Side-chain swaps in a minibinder for a Bursaphelenchus SWIM-type protein

The target is a SWIM-type domain-containing protein from Bursaphelenchus, possibly just one domain of it. The site spans a helical face, an exposed strand and a neighbouring helix. The 63-residue binder lays its opening loop and first helix on that face, pairs a short strand with the target's, and rests its second helix alongside.

Target sequence: MNVNQAIEVELTLPTLIEQYLQYCVRDVTIQMSMKAKIRRIYKWTKVLGNLVVRNAMKIVANKRIAIFHDQNRKRQSFFKVGNEESWLPVNKIHLNSRHCNCAYFKDIVMKSSKGYLCQHLTALRIVHALNIAYYTTTKDLSTED

Starting binder: NEDEDDPEFADMDPDDRRFYLEMYRKIVEAEEHPEKALKPPPGFKYVEAGDEPSSPLYKALNN

Every structure and binding effect here is computed, with nothing measured. Each candidate is made from, and compared with, the parent, meaning the best design so far. Swapped residues are always the binder's, and the partners they touch are the target's.

1. Q: In the binder's strand, Lys45 shares a backbone hydrogen bond with target Thr136, and Tyr46 lies against Ala133 and Tyr135. What do glutamate in place of Lys45 and glutamine in place of Tyr46 do to binding? A: Little is predicted to change, and the parent stays. Glu45 has no lasting partner and Gln46 only grazes Thr136, so the original contacts appear dispensable.

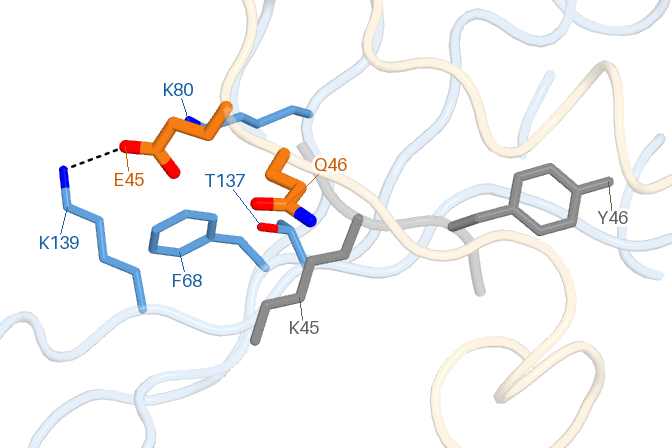
Glu45 and Gln46 near target Phe68, Lys80 and Thr137, with the old binder overlaid on the new pose (old side chains gray, new orange, target blue). Throughout, dashed lines are the polar contacts of just the one model drawn; the description keeps to bonds found in a majority of the models.

2. Q: Binder Asp13 grazes target Tyr42, Leu38 (through its backbone) and Pro40 meet Tyr135, and Pro56 rests on Ile67 and His69. Could glutamate in place of Asp13, tryptophan in place of Leu38, phenylalanine in place of Pro40 and histidine in place of Pro56 tighten the hold? A: No, the predicted hold is similar, and the parent remains. Phe40 adds Ala66 and Trp87, but Trp38 and His56 hardly touch the target; gains and losses may cancel.

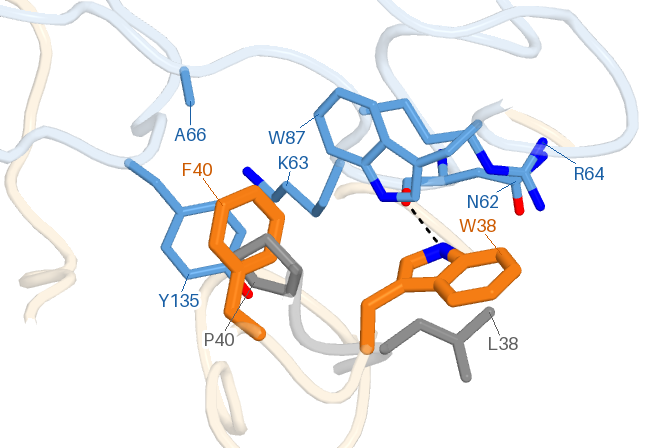
Trp38 and Phe40 with target Lys63, Ala66, Trp87 and Tyr135.

3. Q: In the first helix, Phe19 covers target Arg54, Met57 and Lys58, Met23 touches the latter two, and Tyr24 meets Met34, Lys35 and Ile38. Strand residue Glu48 grazes Ala133. Would I regret ordering glutamine in place of Phe19, isoleucine in place of Met23, leucine in place of Tyr24 and arginine in place of Glu48? A: Probably; predicted binding worsens, so the swaps are dropped. Ile23 and Leu24 keep their partners and Arg48 gains Asn131, but Gln19 retains only Arg54. Lost nonpolar cover over Met57 is a plausible cause.

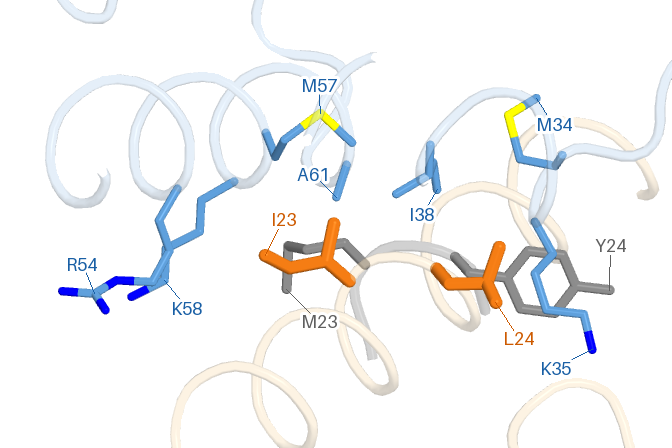
Ile23 and Leu24 with target Met34, Ile38, Met57 and Lys58.

4. Q: Binder Tyr20 nestles among target Ile38, Tyr42, Val53, Arg54 and Met57. Pro40 touches Tyr135, Lys45 pairs with Thr136, and Leu57 contacts Phe79, Val127, His128 and Tyr134. How does complex formation respond to tryptophan in place of Tyr20, isoleucine in place of Pro40, histidine in place of Lys45 and asparagine in place of Leu57? A: It is predicted to be about as favourable, leaving the parent unchanged. Trp20 fills much the same hollow and reaches Ile41, perhaps offsetting Asn57's loss of steady contact.

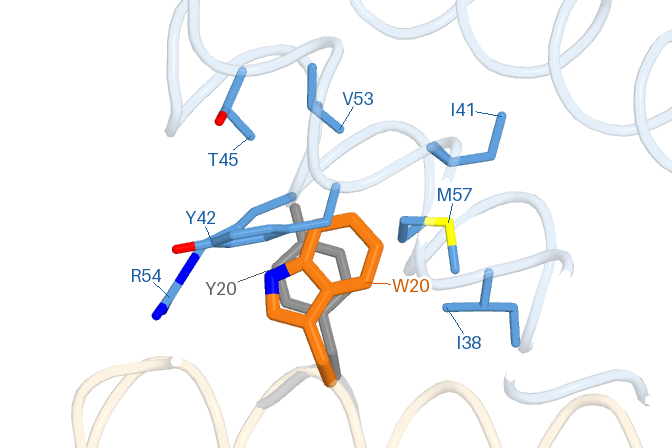
Trp20 among target Ile38, Ile41, Tyr42, Val53 and Met57.

5. Q: Loop residue Glu8 leans on target Lys35 and Ala36, while Lys45 pairs with Thr136. With tyrosine in place of Glu8 and phenylalanine in place of Lys45, does the candidate bind less well than the parent? A: No, about as well in the prediction, and the parent stands. Tyr8 keeps both partners and adds a backbone hydrogen bond to Arg39; Phe45 only brushes the target's strand. Neither position seems to need its charge.

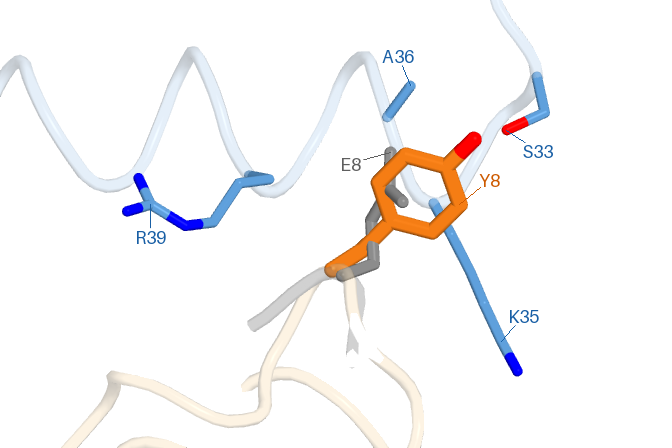
Tyr8 beside target Lys35, Ala36 and Arg39.

6. Q: Binder Glu8 touches target Lys35 and Ala36, Met12 touches Tyr42, Phe19 covers Arg54, Met57 and Lys58, and Ala49 meets Ile132. What follows from glutamine in place of Glu8, lysine in place of Met12, aspartate in place of Phe19 and phenylalanine in place of Ala49? A: Predicted binding becomes far weaker, and the candidate is discarded. It cannot be placed reliably, so its contacts are unknown. Putting charges at two nonpolar contacts may be costly, but no single swap can be blamed.

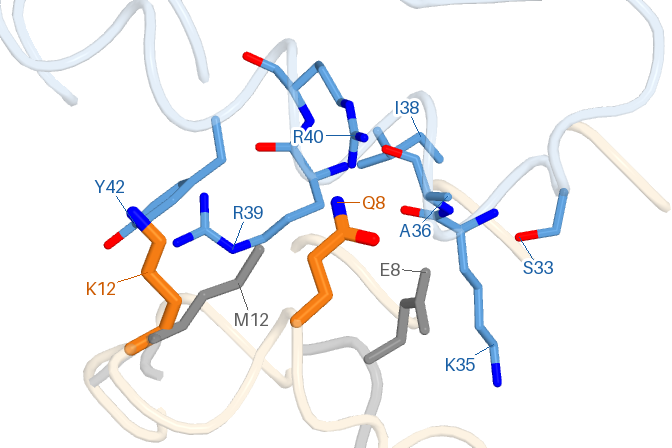
Gln8 and Lys12, overlaid on the parent's pose, near target Lys35, Arg39 and Tyr42.

7. Q: Binder Met12 rests on target Tyr42; Lys26 touches Ala61 and hydrogen-bonds to Asn62. Could valine in place of Met12 and threonine in place of Lys26 give a tighter hold? A: No, the modelled hold stays similar, and the parent is kept. Val12 supplies nonpolar contact with Tyr42 and Arg39, and Thr26 keeps Ala61. The bond to Asn62 appears optional.

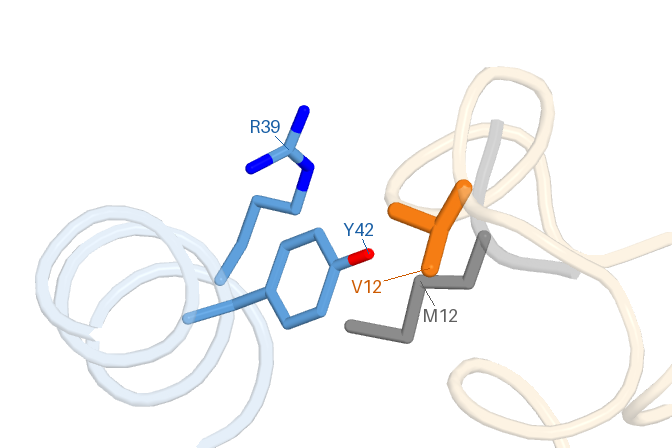
Val12 against target Arg39 and Tyr42.

8. Q: Binder Leu21, Gly50 and Ser55 skim target Lys35, Asn131 and Tyr134 respectively, and Leu38's backbone bonds to Tyr135. Would I regret phenylalanine in place of Leu21, proline in place of Leu38, threonine in place of Gly50 and aspartate in place of Ser55? A: Not really; predicted binding is about level, and the parent stays. Phe21 reaches Met34 and Ile38, and Pro38 adds Asn62 and Lys63. Binder Asp6 and Glu8 leave Lys35, however, possibly cancelling the gains.

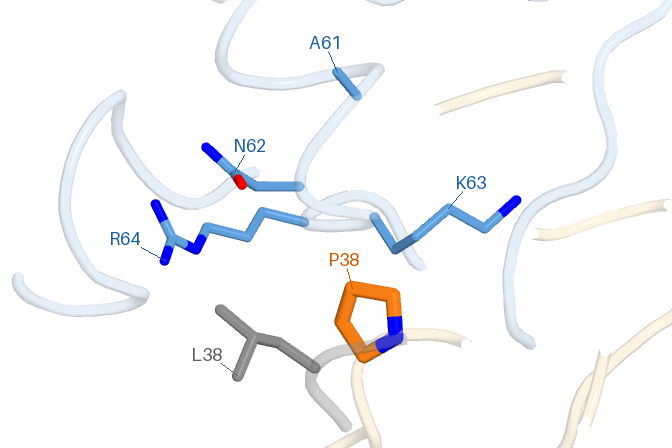
Pro38 beside target Asn62 and Lys63.

9. Q: Binder Lys26 meets target Ala61 and Asn62, Leu38 bonds to Tyr135, Phe44 lies on Ala66, Phe68, Tyr135 and Thr137, and Tyr58 touches His128. What is expected from glutamine in place of Lys26, histidine in place of Leu38, methionine in place of Phe44 and lysine in place of Tyr58? A: Complex formation is predicted to be largely unaffected, so the parent remains. Lys58 lets go of His128, while Met44 keeps Ala66 and Tyr135 and finds Trp87 and Leu141. A flexible nonpolar chain can apparently stand in for the ring.

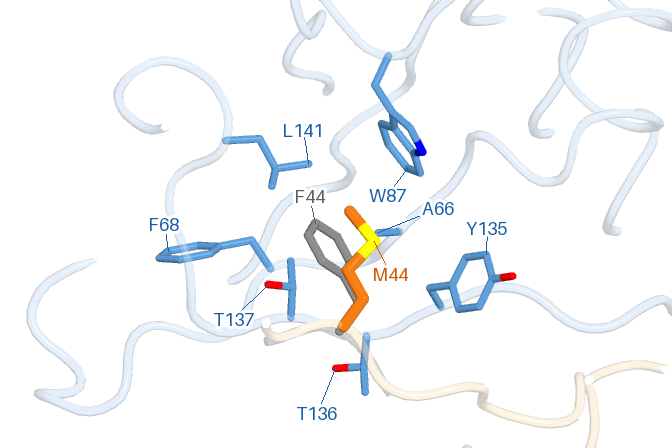
Met44 among target Ala66, Trp87, Tyr135 and Leu141.

10. Q: Binder Lys45 pairs with target Thr136, Glu48 grazes Ala133, and Gly50 grazes Asn131. Do glutamate in place of Lys45, glutamine in place of Glu48 and threonine in place of Gly50 weaken binding? A: No, the candidate is predicted to match the parent, which stays. All three contacts persist. The bond at 45 uses backbone atoms, which may explain why reversing the charge is tolerated.

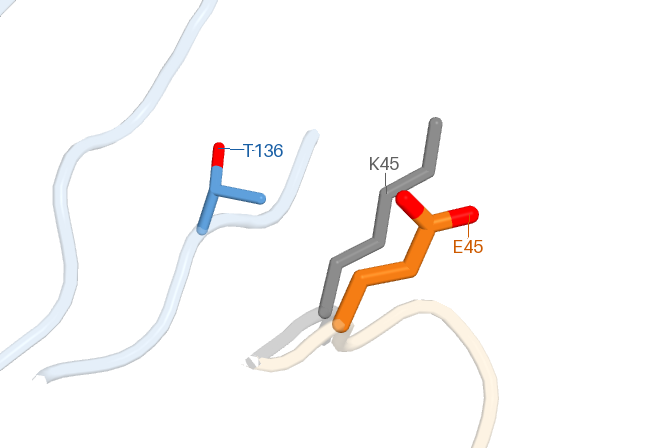
Glu45 alongside target Thr136.

11. Q: Binder Asp11 forms a salt bridge with target Arg39; Asp16 forms one with Arg54 and hydrogen-bonds to Tyr42. Tyr24 meets Met34, Lys35 and Ile38, and Pro40 meets Tyr135. What comes of glutamine in place of Asp11, leucine in place of Asp16, tryptophan in place of Tyr24 and methionine in place of Pro40? A: Binding is predicted to weaken, and the swaps are set aside. The binder shifts, with Trp24 reaching Leu130 and Ile132 and Met40 reaching Trp87. Both salt bridges vanish, as does Asp6's to Lys35. The added packing probably cannot replace these charge pairs, though the larger ring may also unsettle the fit.

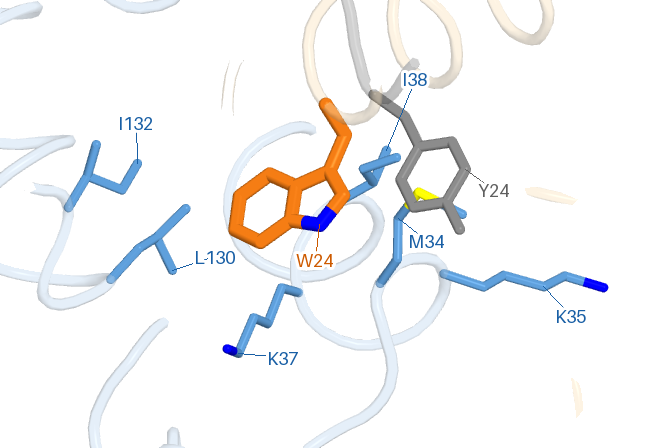
Trp24 among target Met34, Ile38, Leu130 and Ile132.

12. Q: Binder Asp6 and Asp15 form salt bridges with target Lys35 and Arg54 respectively. Leu21 skims Lys35, and Ile27 touches Met34, Val60, Ala61 and Ile132. Could asparagine in place of Asp6, leucine in place of Asp15, isoleucine in place of Leu21 and tyrosine in place of Ile27 strengthen the grip? A: No, the computed grip is similar, and the parent stands. Tyr27 keeps Met34 and Ile132. Both salt bridges go, suggesting that not every acid matters; binder Asp16 remains available to Arg54.

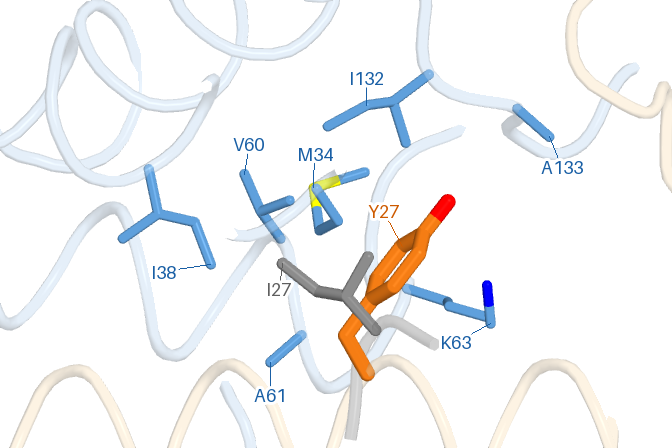
Tyr27 near target Met34, Val60, Ala61 and Ile132.

13. Q: Binder Leu21 and Ser55 graze target Lys35 and Tyr134, Tyr46 lies on Ala133 and Tyr135, and Asn62 has no regular partner. Would I regret tryptophan in place of Leu21, glutamine in place of Tyr46, aspartate in place of Ser55 and phenylalanine in place of Asn62? A: No, predicted binding improves, and this becomes the parent. Phe62, at the second helix's end, settles on Gln22, Val25 and His128, and its backbone bonds to Arg98. Binder Ala49 also pairs with Ile132's backbone. Since Trp21 lacks steady contact and Gln46 and Asp55 keep the old partners, Phe62 is the likeliest contributor, though it is not tested alone.

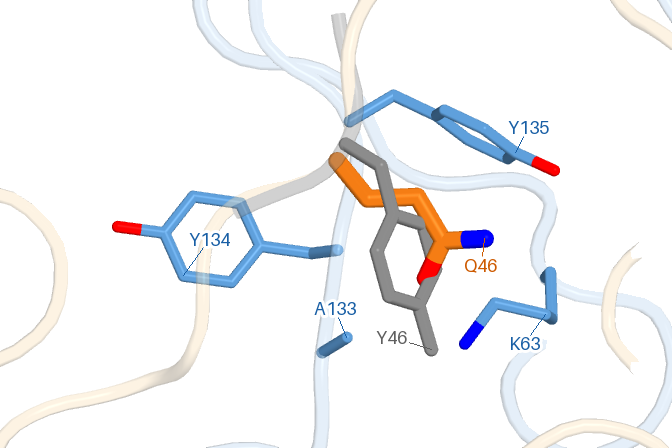
Gln46 beside target Ala133 and Tyr135.

14. Q: In this parent, Met12 touches target Arg39 and Tyr42, Lys39 brushes Trp87, and Pro56 rests on Ile67. How does complex formation fare with tryptophan in place of Met12, leucine in place of Lys39 and lysine in place of Pro56? A: It is predicted to be disfavoured, so the parent is retained. Leu39 and Lys56 hold no steady contact. Trp12 reaches Ile38, but binder Phe9 loses it, so the bulky ring may be displacing a neighbour.

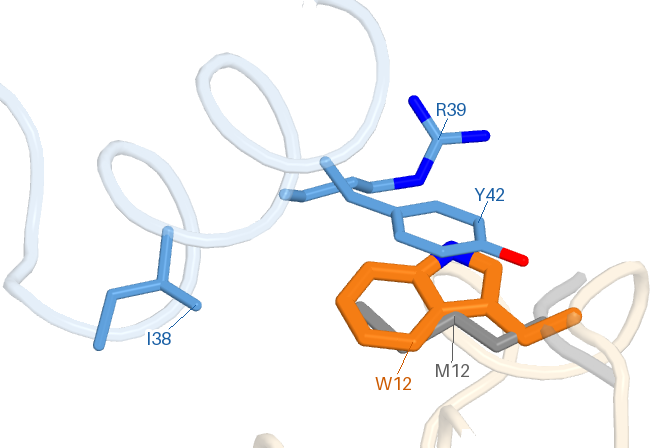
Trp12 against target Ile38, Arg39 and Tyr42.

15. Q: Binder Glu48 skims the target from Ile132 to Tyr134, and Asp51 skims Ile30 and His128. With glutamine in place of Glu48 and asparagine in place of Asp51, does the candidate bind less well? A: No, it is predicted to bind better and becomes the parent. Gln48 hydrogen-bonds to Asn131's backbone and lies against Ile132, while Asn51 stays peripheral. An amide can donate a hydrogen bond where a carboxylate cannot. Yet Gln48 brings no gain in candidate 10, so any benefit seems to depend on its surroundings.

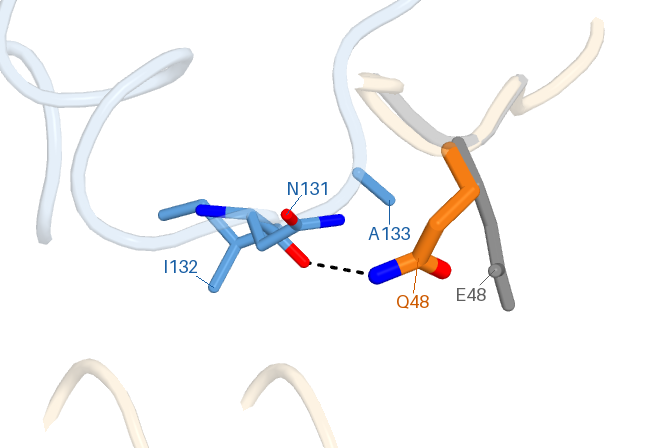
Gln48 with target Asn131, Ile132 and Ala133.

16. Q: Binder Glu22 and Lys59 have no steady partners, and Gly50 grazes target His128 and Asn131. What do serine in place of Glu22, threonine in place of Gly50 and glutamine in place of Lys59 do to binding? A: Predicted binding strengthens, and all three carry forward in a new parent. Thr50's backbone bonds to His128, Gln59 brushes Asn96, and Ser22 stays clear. Threonine may steady the loop, but candidates 8 and 10 carry it without gain, so the contacts leave the cause unsettled.

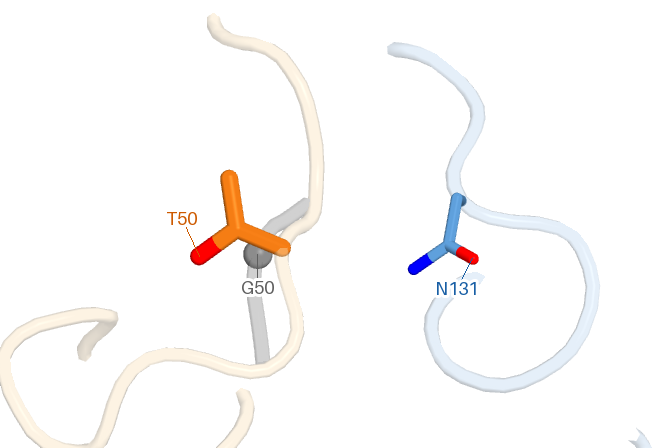
Thr50 near target Asn131.

17. Q: Binder Phe19 covers target Arg54, Met57 and Lys58, and Leu38 now only skims Arg64 and Tyr135. Could aspartate in place of Phe19 and tyrosine in place of Leu38 tighten the hold? A: No, the predicted hold is far looser, and the parent stays. Tyr38 meets Asn62 and Lys63. Asp19 forms a salt bridge with Arg54 but abandons Met57 and Lys58. Position 38 tolerates varied swaps, whereas every candidate lacking Phe19 fares worse, pointing to the lost ring as the likely cause.

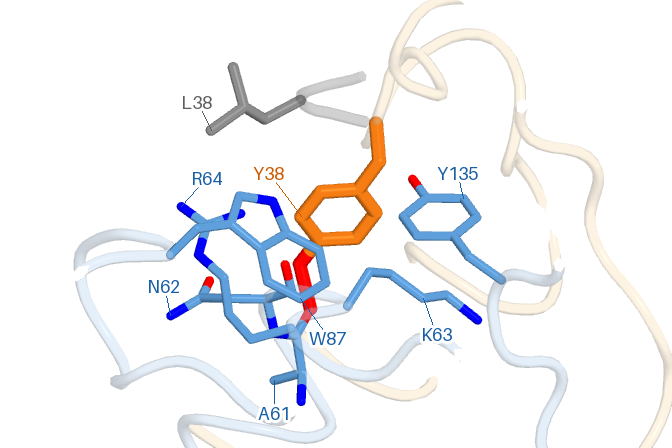
Tyr38 near target Asn62, Lys63 and Tyr135.

Candidate 16 is the best overall, combining its swaps with those of candidates 13 and 15. Its modelled interface is confident, and its predicted binding is far better than the starting binder's.

Final binder: NEDEDDPEFADMDPDDRRFYWSMYRKIVEAEEHPEKALKPPPGFKQVQATNEPSDPLYQALFN

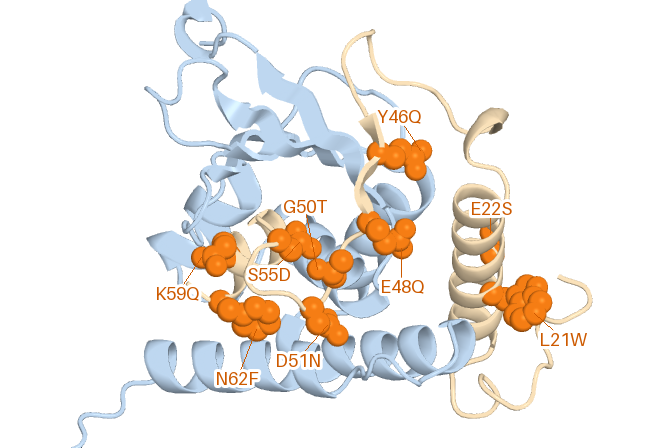
The final complex, with the target pale blue, the binder pale orange and the changed side chains as orange spheres.

The predictions favour a largely nonpolar face on the first helix: phenylalanine at binder position 19 over target Met57, an aromatic at 20, and hydrophobic side chains at 23, 24 and 27. They favour keeping binder Asp11 and Asp16 opposite target Arg39 and Arg54, and a moderate nonpolar residue at 12, beside Phe9.

Along the target's strand, they favour backbone pairing, with a nonpolar side chain at binder position 44 and freedom at 45. The best model adds amides at 48 and 51, threonine at 50, and phenylalanine at 62 against target Gln22, Val25 and His128. Because the swaps come in groups, these individual roles remain inferences. The predictions argue against a polar or acidic residue at 19, removing Asp11 and Asp16 together, and adding bulk that displaces existing contacts.